# Designing a nanobody against a ribonuclease P protein

The target is the protein component of ribonuclease P from Erysipelotrichia, part of the enzyme that trims precursor tRNAs. The binder is a 113-residue nanobody.

Target sequence: MKKELRVKTNEEFQKIITCGKCKTSHSFVMCYYPTEKERDRIGISVGKKIGNAVIRNKVKRQVRMMVQQSCNFKTGYDYIFIVRTNYLKFDYQKNKNDLSRLYNSVYNR

Starting nanobody: EVQLVESGGGVVQPGGSLRLSCVASRIDYILSRVAWYRQTPGNQRDWLATITEDDKTNYADSVKGRFTVSRDNAKNTVYLQMNSLRPEDTALYYCRDVFENYWGQGTLVTVSS

Folding the sequences together gives this model.
Amino acid sequence: MKKELRVKTNEEFQKIITCGKCKTSHSFVMCYYPTEKERDRIGISVGKKIGNAVIRNKVKRQVRMMVQQSCNFKTGYDYIFIVRTNYLKFDYQKNKNDLSRLYNSVYNR
Amino acid sequence: EVQLVESGGGVVQPGGSLRLSCVASRIDYILSRVAWYRQTPGNQRDWLATITEDDKTNYADSVKGRFTVSRDNAKNTVYLQMNSLRPEDTALYYCRDVFENYWGQGTLVTVSS
Repeated sequence: MKKELRVKTNEEFQKIITCGKCKTSHSFVMCYYPTEKERDRIGISVGKKIGNAVIRNKVKRQVRMMVQQSCNFKTGYDYIFIVRTNYLKFDYQKNKNDLSRLYNSVYNR
Repeated sequence: EVQLVESGGGVVQPGGSLRLSCVASRIDYILSRVAWYRQTPGNQRDWLATITEDDKTNYADSVKGRFTVSRDNAKNTVYLQMNSLRPEDTALYYCRDVFENYWGQGTLVTVSS
């Protein structure tokens, strides 16, 4: 995922998660907020309840890969994917399918 | 499954104060990042304040200086202290666990003379 497609600042992150709309799946909370930029940006949040730093970094890398495979970055929104603790109960493919269904529920493409 | 539970709402005069509480429905669920919202009939929920898992706080301009969010980790409770209340603060108040997106049913605050 290119750096220009990432939510970069804590302030941008907080605006999306507090002021945006959020949908919940088994493994994710997806918050989204309209963007005025030409391309959508995506942020990933992996909280301390998920595990230690090694585990959180592994999960973050996995979710980045899922986003690259599932999202088209041309929807008019910025997104934050928050990983729920349920993520750990499912394998990569099930979590990817879950993310894809959640993302497509806002934007049918 | 976890729900949040708000309490402390009621009727208060303009200029008065109230303290709202937020707890989880399960005693073993530890609150992490909690945000407060309010809603008037026919409108969307408005964000008011957030307390992070590291006890950092942030406020909407409309309540800054009047409202304070805090946490008591020993009681696993988050509070919203509301001072200098105005009639326009009349609303249903909700807390939200941001990372799991758990909500409560709300507690009603009415500010009237």

The site spans helical residues (including Q14, I17, T18, K48 and K49), strand residues (T24, V29, S45, I82) and loop residues G47 and R84. Numbering is sequential along each chain, with no antibody scheme applied. Every structure and outcome here is a computed prediction, with nothing measured at the bench.

Initially, the nanobody's CDR3 lies against target I17, T24, V29, I82 and R84. CDR1 reaches K49, CDR2 reaches K48, and framework residues Y37 and W47 meet T18. All substitutions are in the nanobody, and each variant is built on and compared with the running best.

## 1. F99M and Y102W

With F99M and Y102W in CDR3, the modelled interface deteriorates sharply. F99 packed against target I82, while Y102 only grazed R84. The variant cannot be placed reliably, so its contacts are unknown. Trading a rigid ring for flexible methionine may hurt, but the larger tryptophan could also contribute.

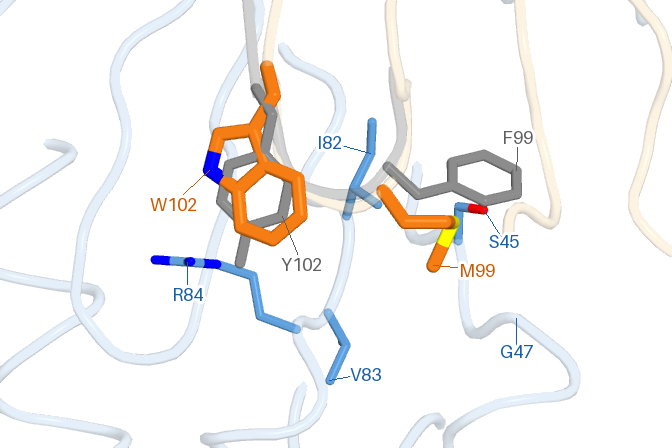
F99M and Y102W near target S45, I82 and R84, with old side chains gray, new ones orange and target residues blue. Each close-up shows one of several predicted models, with close polar atoms joined by dashes; some don't hold up in repeat predictions, and the text doesn't count them.

## 2. I30R and N58Y

I30R in CDR1 with N58Y in CDR2 is predicted to improve binding, and this becomes the running best. Position 30 keeps its backbone hydrogen bond to target K49. Y58 brushes target N10, where asparagine had no consistent partner. Such small differences do little to explain the gain.

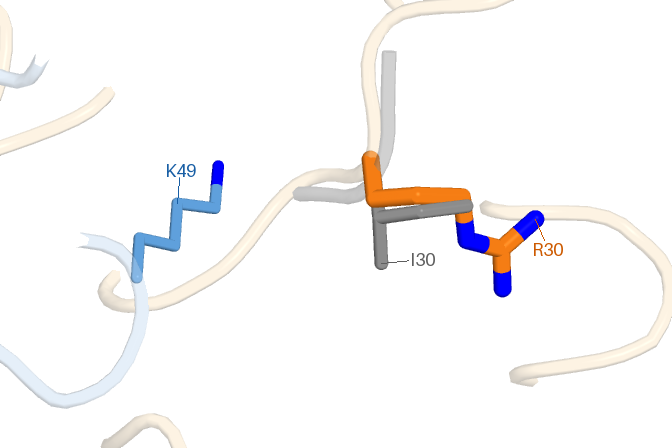
I30R beside target K49.

## 3. S32R and N101F

S32R in CDR1 and N101F in CDR3 make the modelled interface deteriorate badly, leaving no trustworthy pose. S32 skimmed target K49, so arginine might bring like charges together. N101 hydrogen-bonded to target T24 and packed on V29, and phenylalanine adds bulk while removing the polar group.

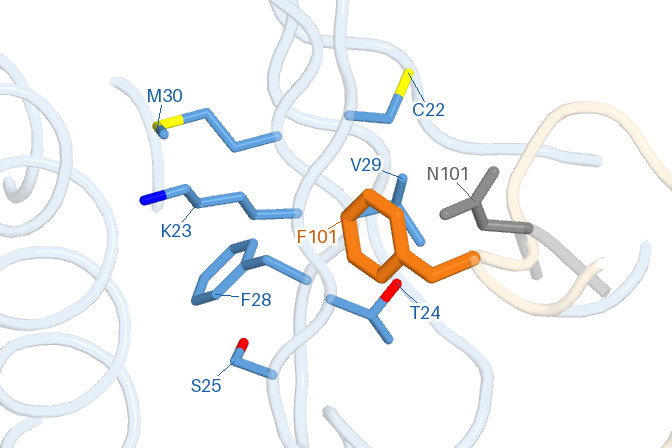
N101F near target T24 and V29, with the variant overlaid on the earlier pose.

## 4. F99L and E100Q

The CDR3 pair F99L and E100Q is predicted to impair binding severely, and the complex becomes uncertain. Leucine removes the ring that lay against target I82. E100 formed a salt bridge with target R84 and a hydrogen bond to the T85 backbone; neutral glutamine cannot supply that charge pairing.

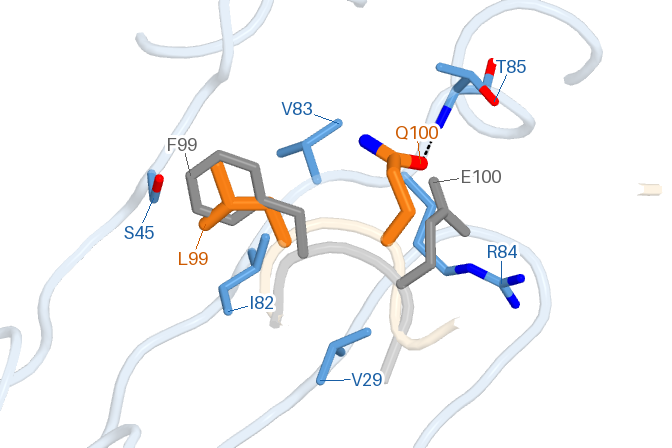
F99L and E100Q near target I82, R84 and T85.

## 5. S32K and Y102R

A large deterioration of the modelled interface follows S32K and Y102R, with no dependable placement. The original residues lightly touched target K49 and R84, respectively. Both replacements put positive charge near positive charge, making repulsion a plausible cause.

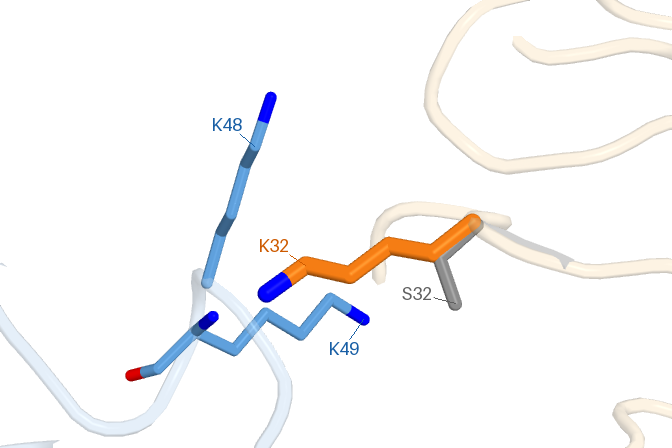
S32K near target K48 and K49, superimposed on the earlier pose.

## 6. F99L

F99L alone is predicted to impair binding greatly. The model again finds no convincing pose, so this substitution could suffice to explain variant 4. Leucine is still hydrophobic, which suggests that packing against target I82 depends on the ring's reach or flat shape.

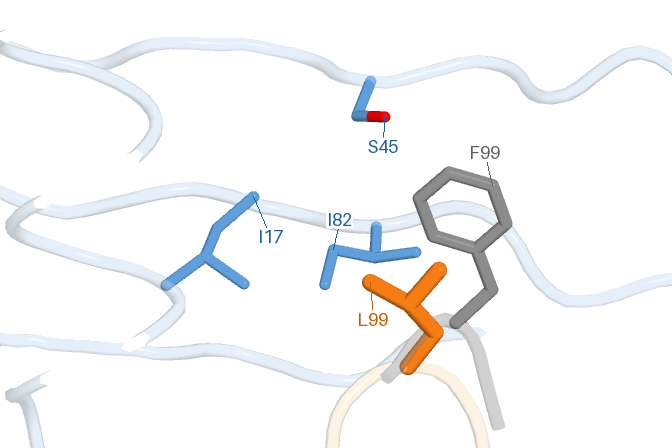
F99L among target I17, S45 and I82.

## 7. Y29R and D54N

Under Y29R in CDR1 and D54N in CDR2, the modelled interface deteriorates steeply and the binding mode is unresolved. Y29 grazed target K49, and D54 formed a salt bridge with K48. Together the substitutions make the surface facing these lysines more positive, though neither can be blamed individually.

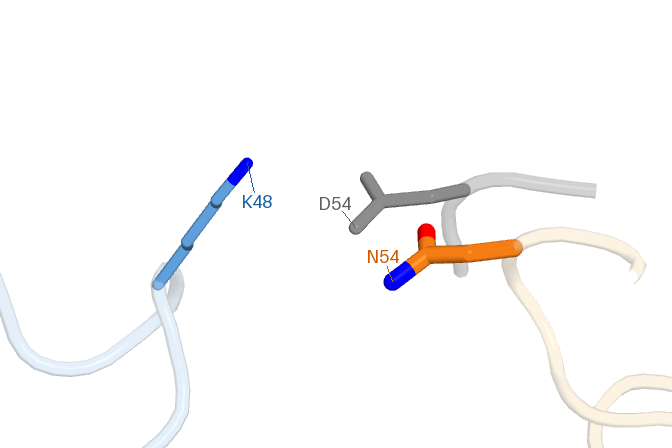
D54N beside target K48.

## 8. S32W and N101W

S32W with N101W is predicted to impair binding heavily. Large indole rings replace a serine at the edge of target K49 and an asparagine against T24 and V29. Crowding is a reasonable guess, but there is no reliable pose to check.

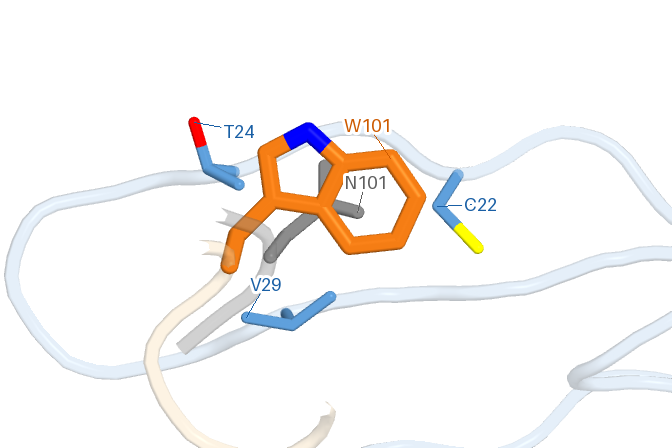
N101W near target C22, T24 and V29.

## 9. R30G, E100P and Y102F

Combining R30G, E100P and Y102F causes a major deterioration of the modelled interface, with the nanobody's position left in doubt. Proline removes the carboxylate that paired with target R84. Glycine may loosen the backbone that bonded to K49, while phenylalanine drops a hydroxyl from a marginal contact with R84.

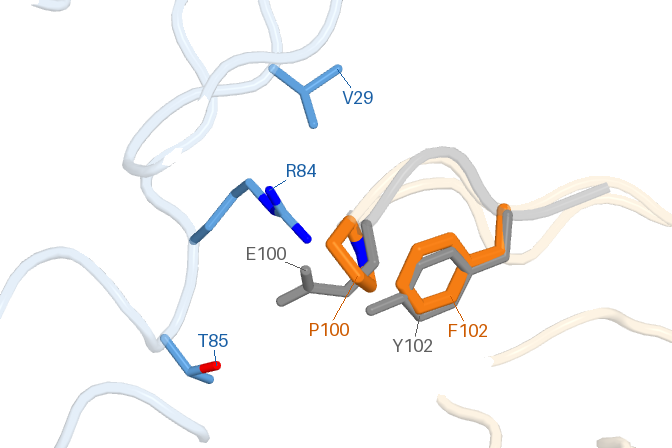
E100P and Y102F near target R84 and T85, laid onto the earlier pose.

## 10. Y29P and N101Y

Y29P and N101Y are predicted to impair binding drastically, and no credible complex emerges. Proline could distort CDR1 near target K49. Tyrosine can hydrogen-bond, but its hydroxyl may lie too far out to replace asparagine's bond to target T24.

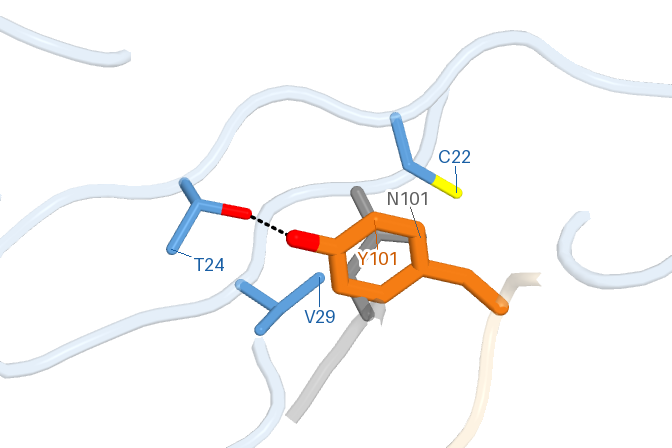
N101Y near target C22, T24 and V29.

## 11. Y58K and N101L

The modelled interface also deteriorates sharply with Y58K and N101L, and the pose is unreliable. Lysine replaces the ring that brushed target N10. Leucine is near asparagine in size but cannot make its bond to target T24, hinting that polarity matters at 101, although Y58K confounds the comparison.

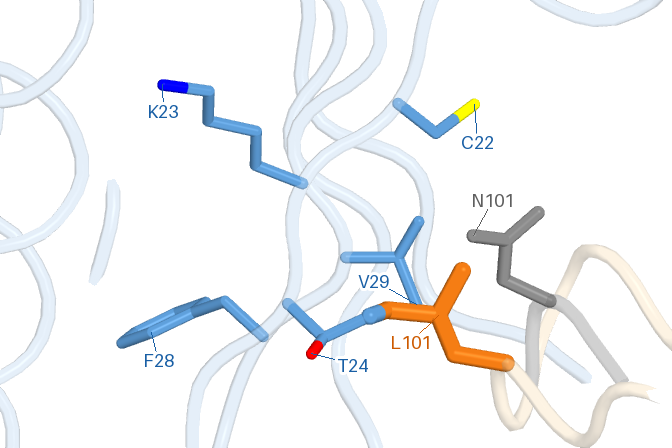
N101L near target C22, T24 and V29.

## 12. S32Q and D54M

S32Q and D54M are predicted to impair binding, though less drastically than the preceding variant. Glutamine lengthens the side chain near target K49, and methionine gives up the salt bridge to K48. Without a settled pose, the cause stays open. The running best remains variant 2.

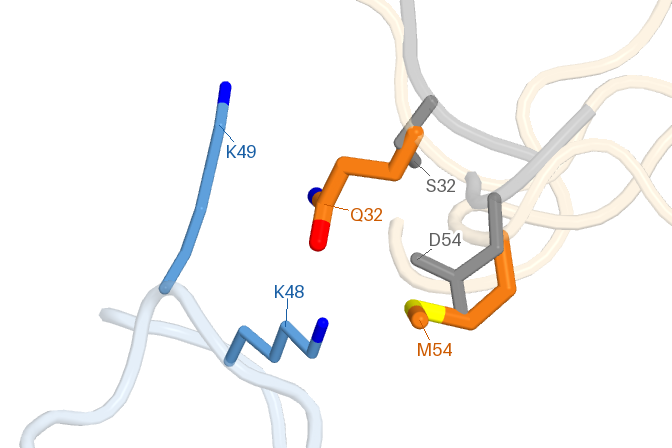
S32Q and D54M near target K48 and K49.

## 13. Y29W and F99Y

With Y29W and F99Y, the modelled interface improves, and both are carried forward. Y99 preserves the packing on target I82, consistent with a preference for an aromatic ring. W29 has no persistent contact, where tyrosine grazed K49.

Nearby residues also shift: binder L31 now packs on target K49, R33 on I17 and Y58 on Q14, while R30 loses its backbone bond to K49. The gain may come from this broader resettling.

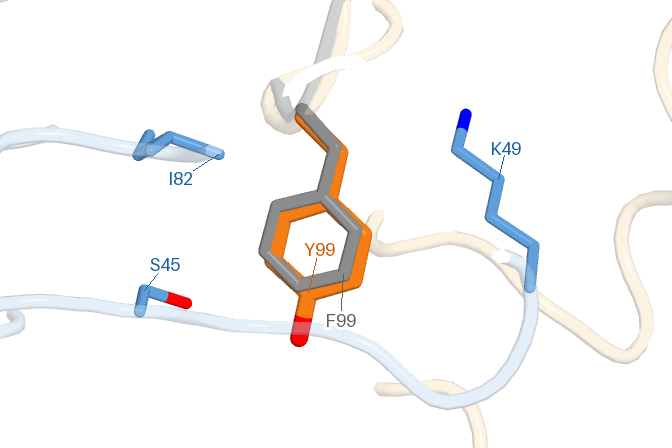
Y29W and F99Y variant, showing F99Y with target S45, K49 and I82.

## 14. R33E

R33E in CDR1 is predicted to improve binding on its own, giving a new running best. Arginine packed on target F13 and I17 and hydrogen-bonded to Q14. Glutamate keeps only the hydrogen bond, while binder Y99 gains packing on target G47 and K49. The charge reversal probably suits this basic target, and the shorter side chain may let CDR3 settle closer.

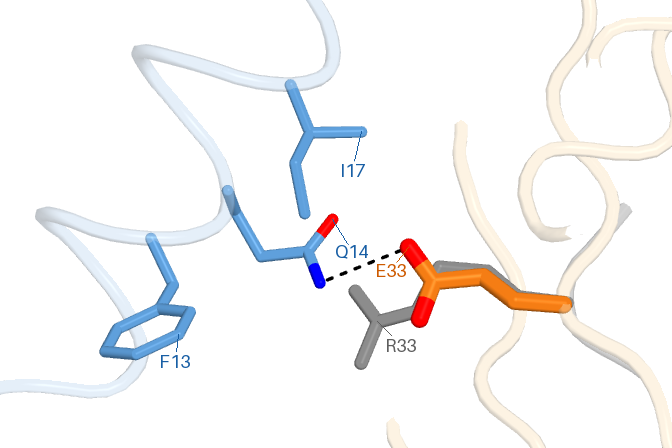
R33E near target F13, Q14 and I17.

## 15. D54N and R96H

D54N with R96H in CDR3 leaves the modelled interface about level, so neither is kept. The salt bridge to target K48 becomes a hydrogen bond. H96 loses arginine's bond to the target I17 backbone, and binder Y37 loses its bond to T18. A new salt bridge from binder K56 to target E11 may compensate. Since D54N is tolerated here, Y29R looks more suspect in variant 7, although the backgrounds differ.

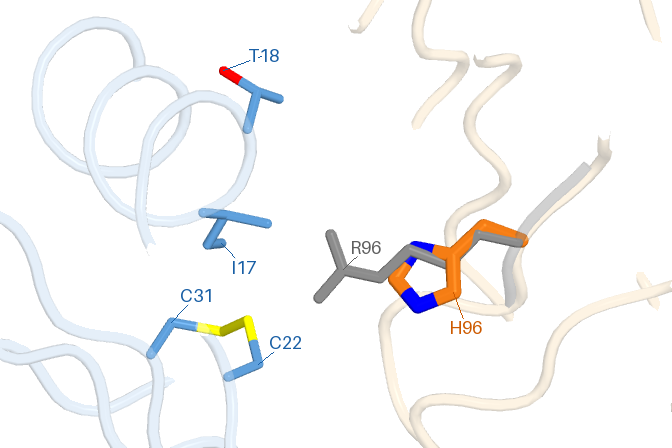
R96H near target I17, T18 and C22.

## 16. T50Y and N101D

The modelled interface improves with T50Y in CDR2 and N101D, and the pair joins the running best. T50 scarcely reached target Q14 and T18, whereas tyrosine packs on both, apparently filling space along the helix. Binder W47 also gains Q14, while E33 loses its bond to it. D101 retains the packing on target V29 and, unlike the earlier replacements there, stays small and polar.

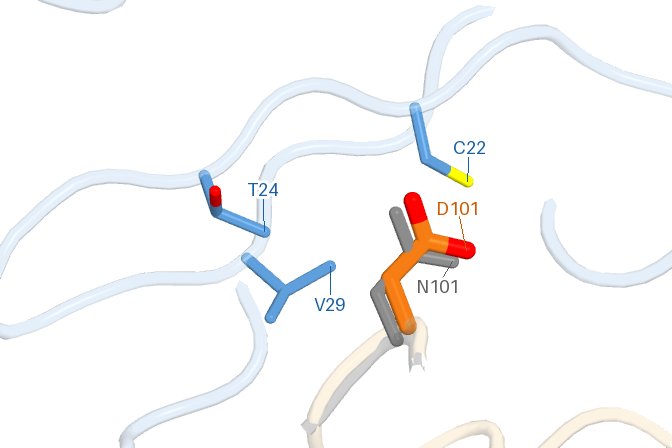
N101D near target C22, T24 and V29.

## 17. Y58L and Y102M

Y58L and Y102M are predicted to impair binding and are dropped. L58 still packs on target Q14, but M102 loses tyrosine's light touch on R84. Binder W47 lets go of Q14, and L31 and Y99 of K49. Meanwhile W29 and R30 engage K49, and E100 bonds to the T85 backbone. This mixed exchange offers no clear explanation.

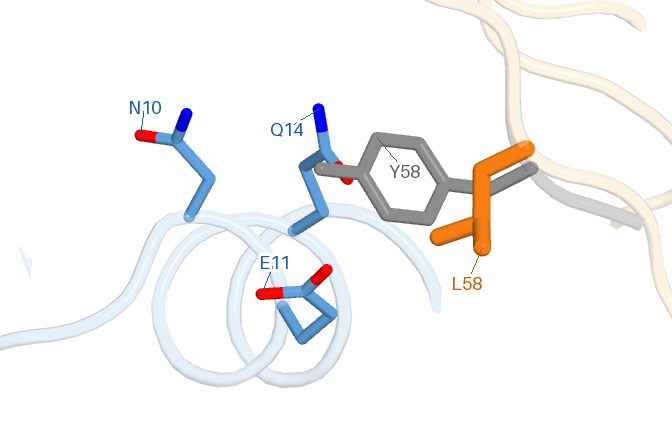
Y58L near target N10, E11 and Q14.

## 18. D28P, T57L and V98P

D28P in CDR1, T57L in CDR2 and V98P in CDR3 together improve the modelled interface, and all are kept. Positions 28 and 57 make no lasting target contact before or after, and P98 packs on target I17 as valine did. The prolines may stiffen their loops favorably.

Binder Y99 gains a hydrogen bond to target S45. At target K49, W29 packing and the R30 backbone bond replace the L31 and Y99 packing and an E100 salt bridge.

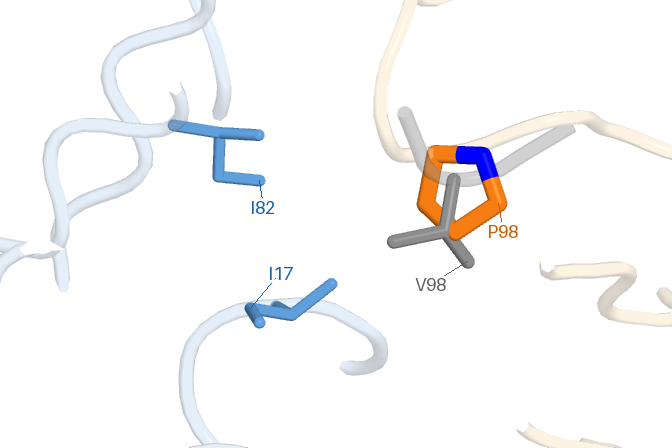
V98P near target I17 and I82.

## What this target wants

Variant 18 is the overall best, with a confidently modelled interface that is greatly improved over the start. It carries D28P, Y29W, I30R, R33E, T50Y, T57L, N58Y, V98P, F99Y, N101D.

Final nanobody: EVQLVESGGGVVQPGGSLRLSCVASRIPWRLSEVAWYRQTPGNQRDWLAYITEDDKLYYADSVKGRFTVSRDNAKNTVYLQMNSLRPEDTALYYCRDPYEDYWGQGTLVTVSS

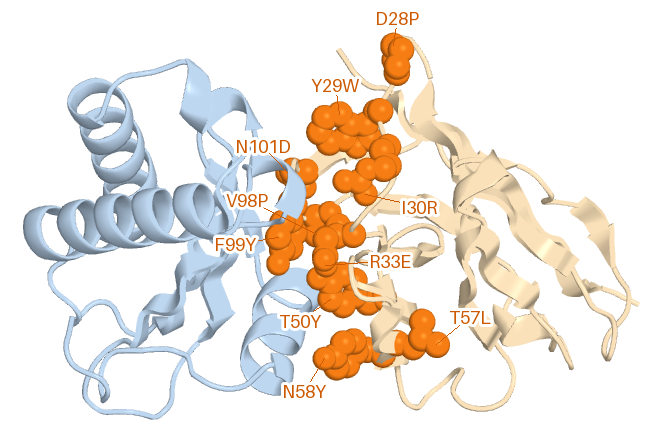
The final complex, with the target pale blue, the nanobody pale orange and substituted side chains as orange spheres.

The predictions favor a CDR3 with an aromatic ring at 99 against target S45, G47 and I82, and a compact nonpolar residue at 98 on I17. A small polar side chain at 101 suits T24 and V29. Glutamate at 100 pairs with R84 and bonds to T85, though it is never varied alone.

They also favor aromatic cover on the helix, with binder W47, Y50 and Y58 around target Q14 and T18. Binder Y37 and R96 bond to that helix's backbone, though these bonds appear replaceable. Glutamate is preferred over arginine at 33. Binder E53 and D54 meet target K48, with the charge at 54 apparently negotiable, while W29 and the backbone of R30 hold K49.

The clearest thing to avoid is an aliphatic residue at 99. The predictions also discourage large or hydrophobic residues at 101, larger side chains at 32, replacing Y102, and positive charge at 29 or 32 near K49, although all of these come from combined substitutions.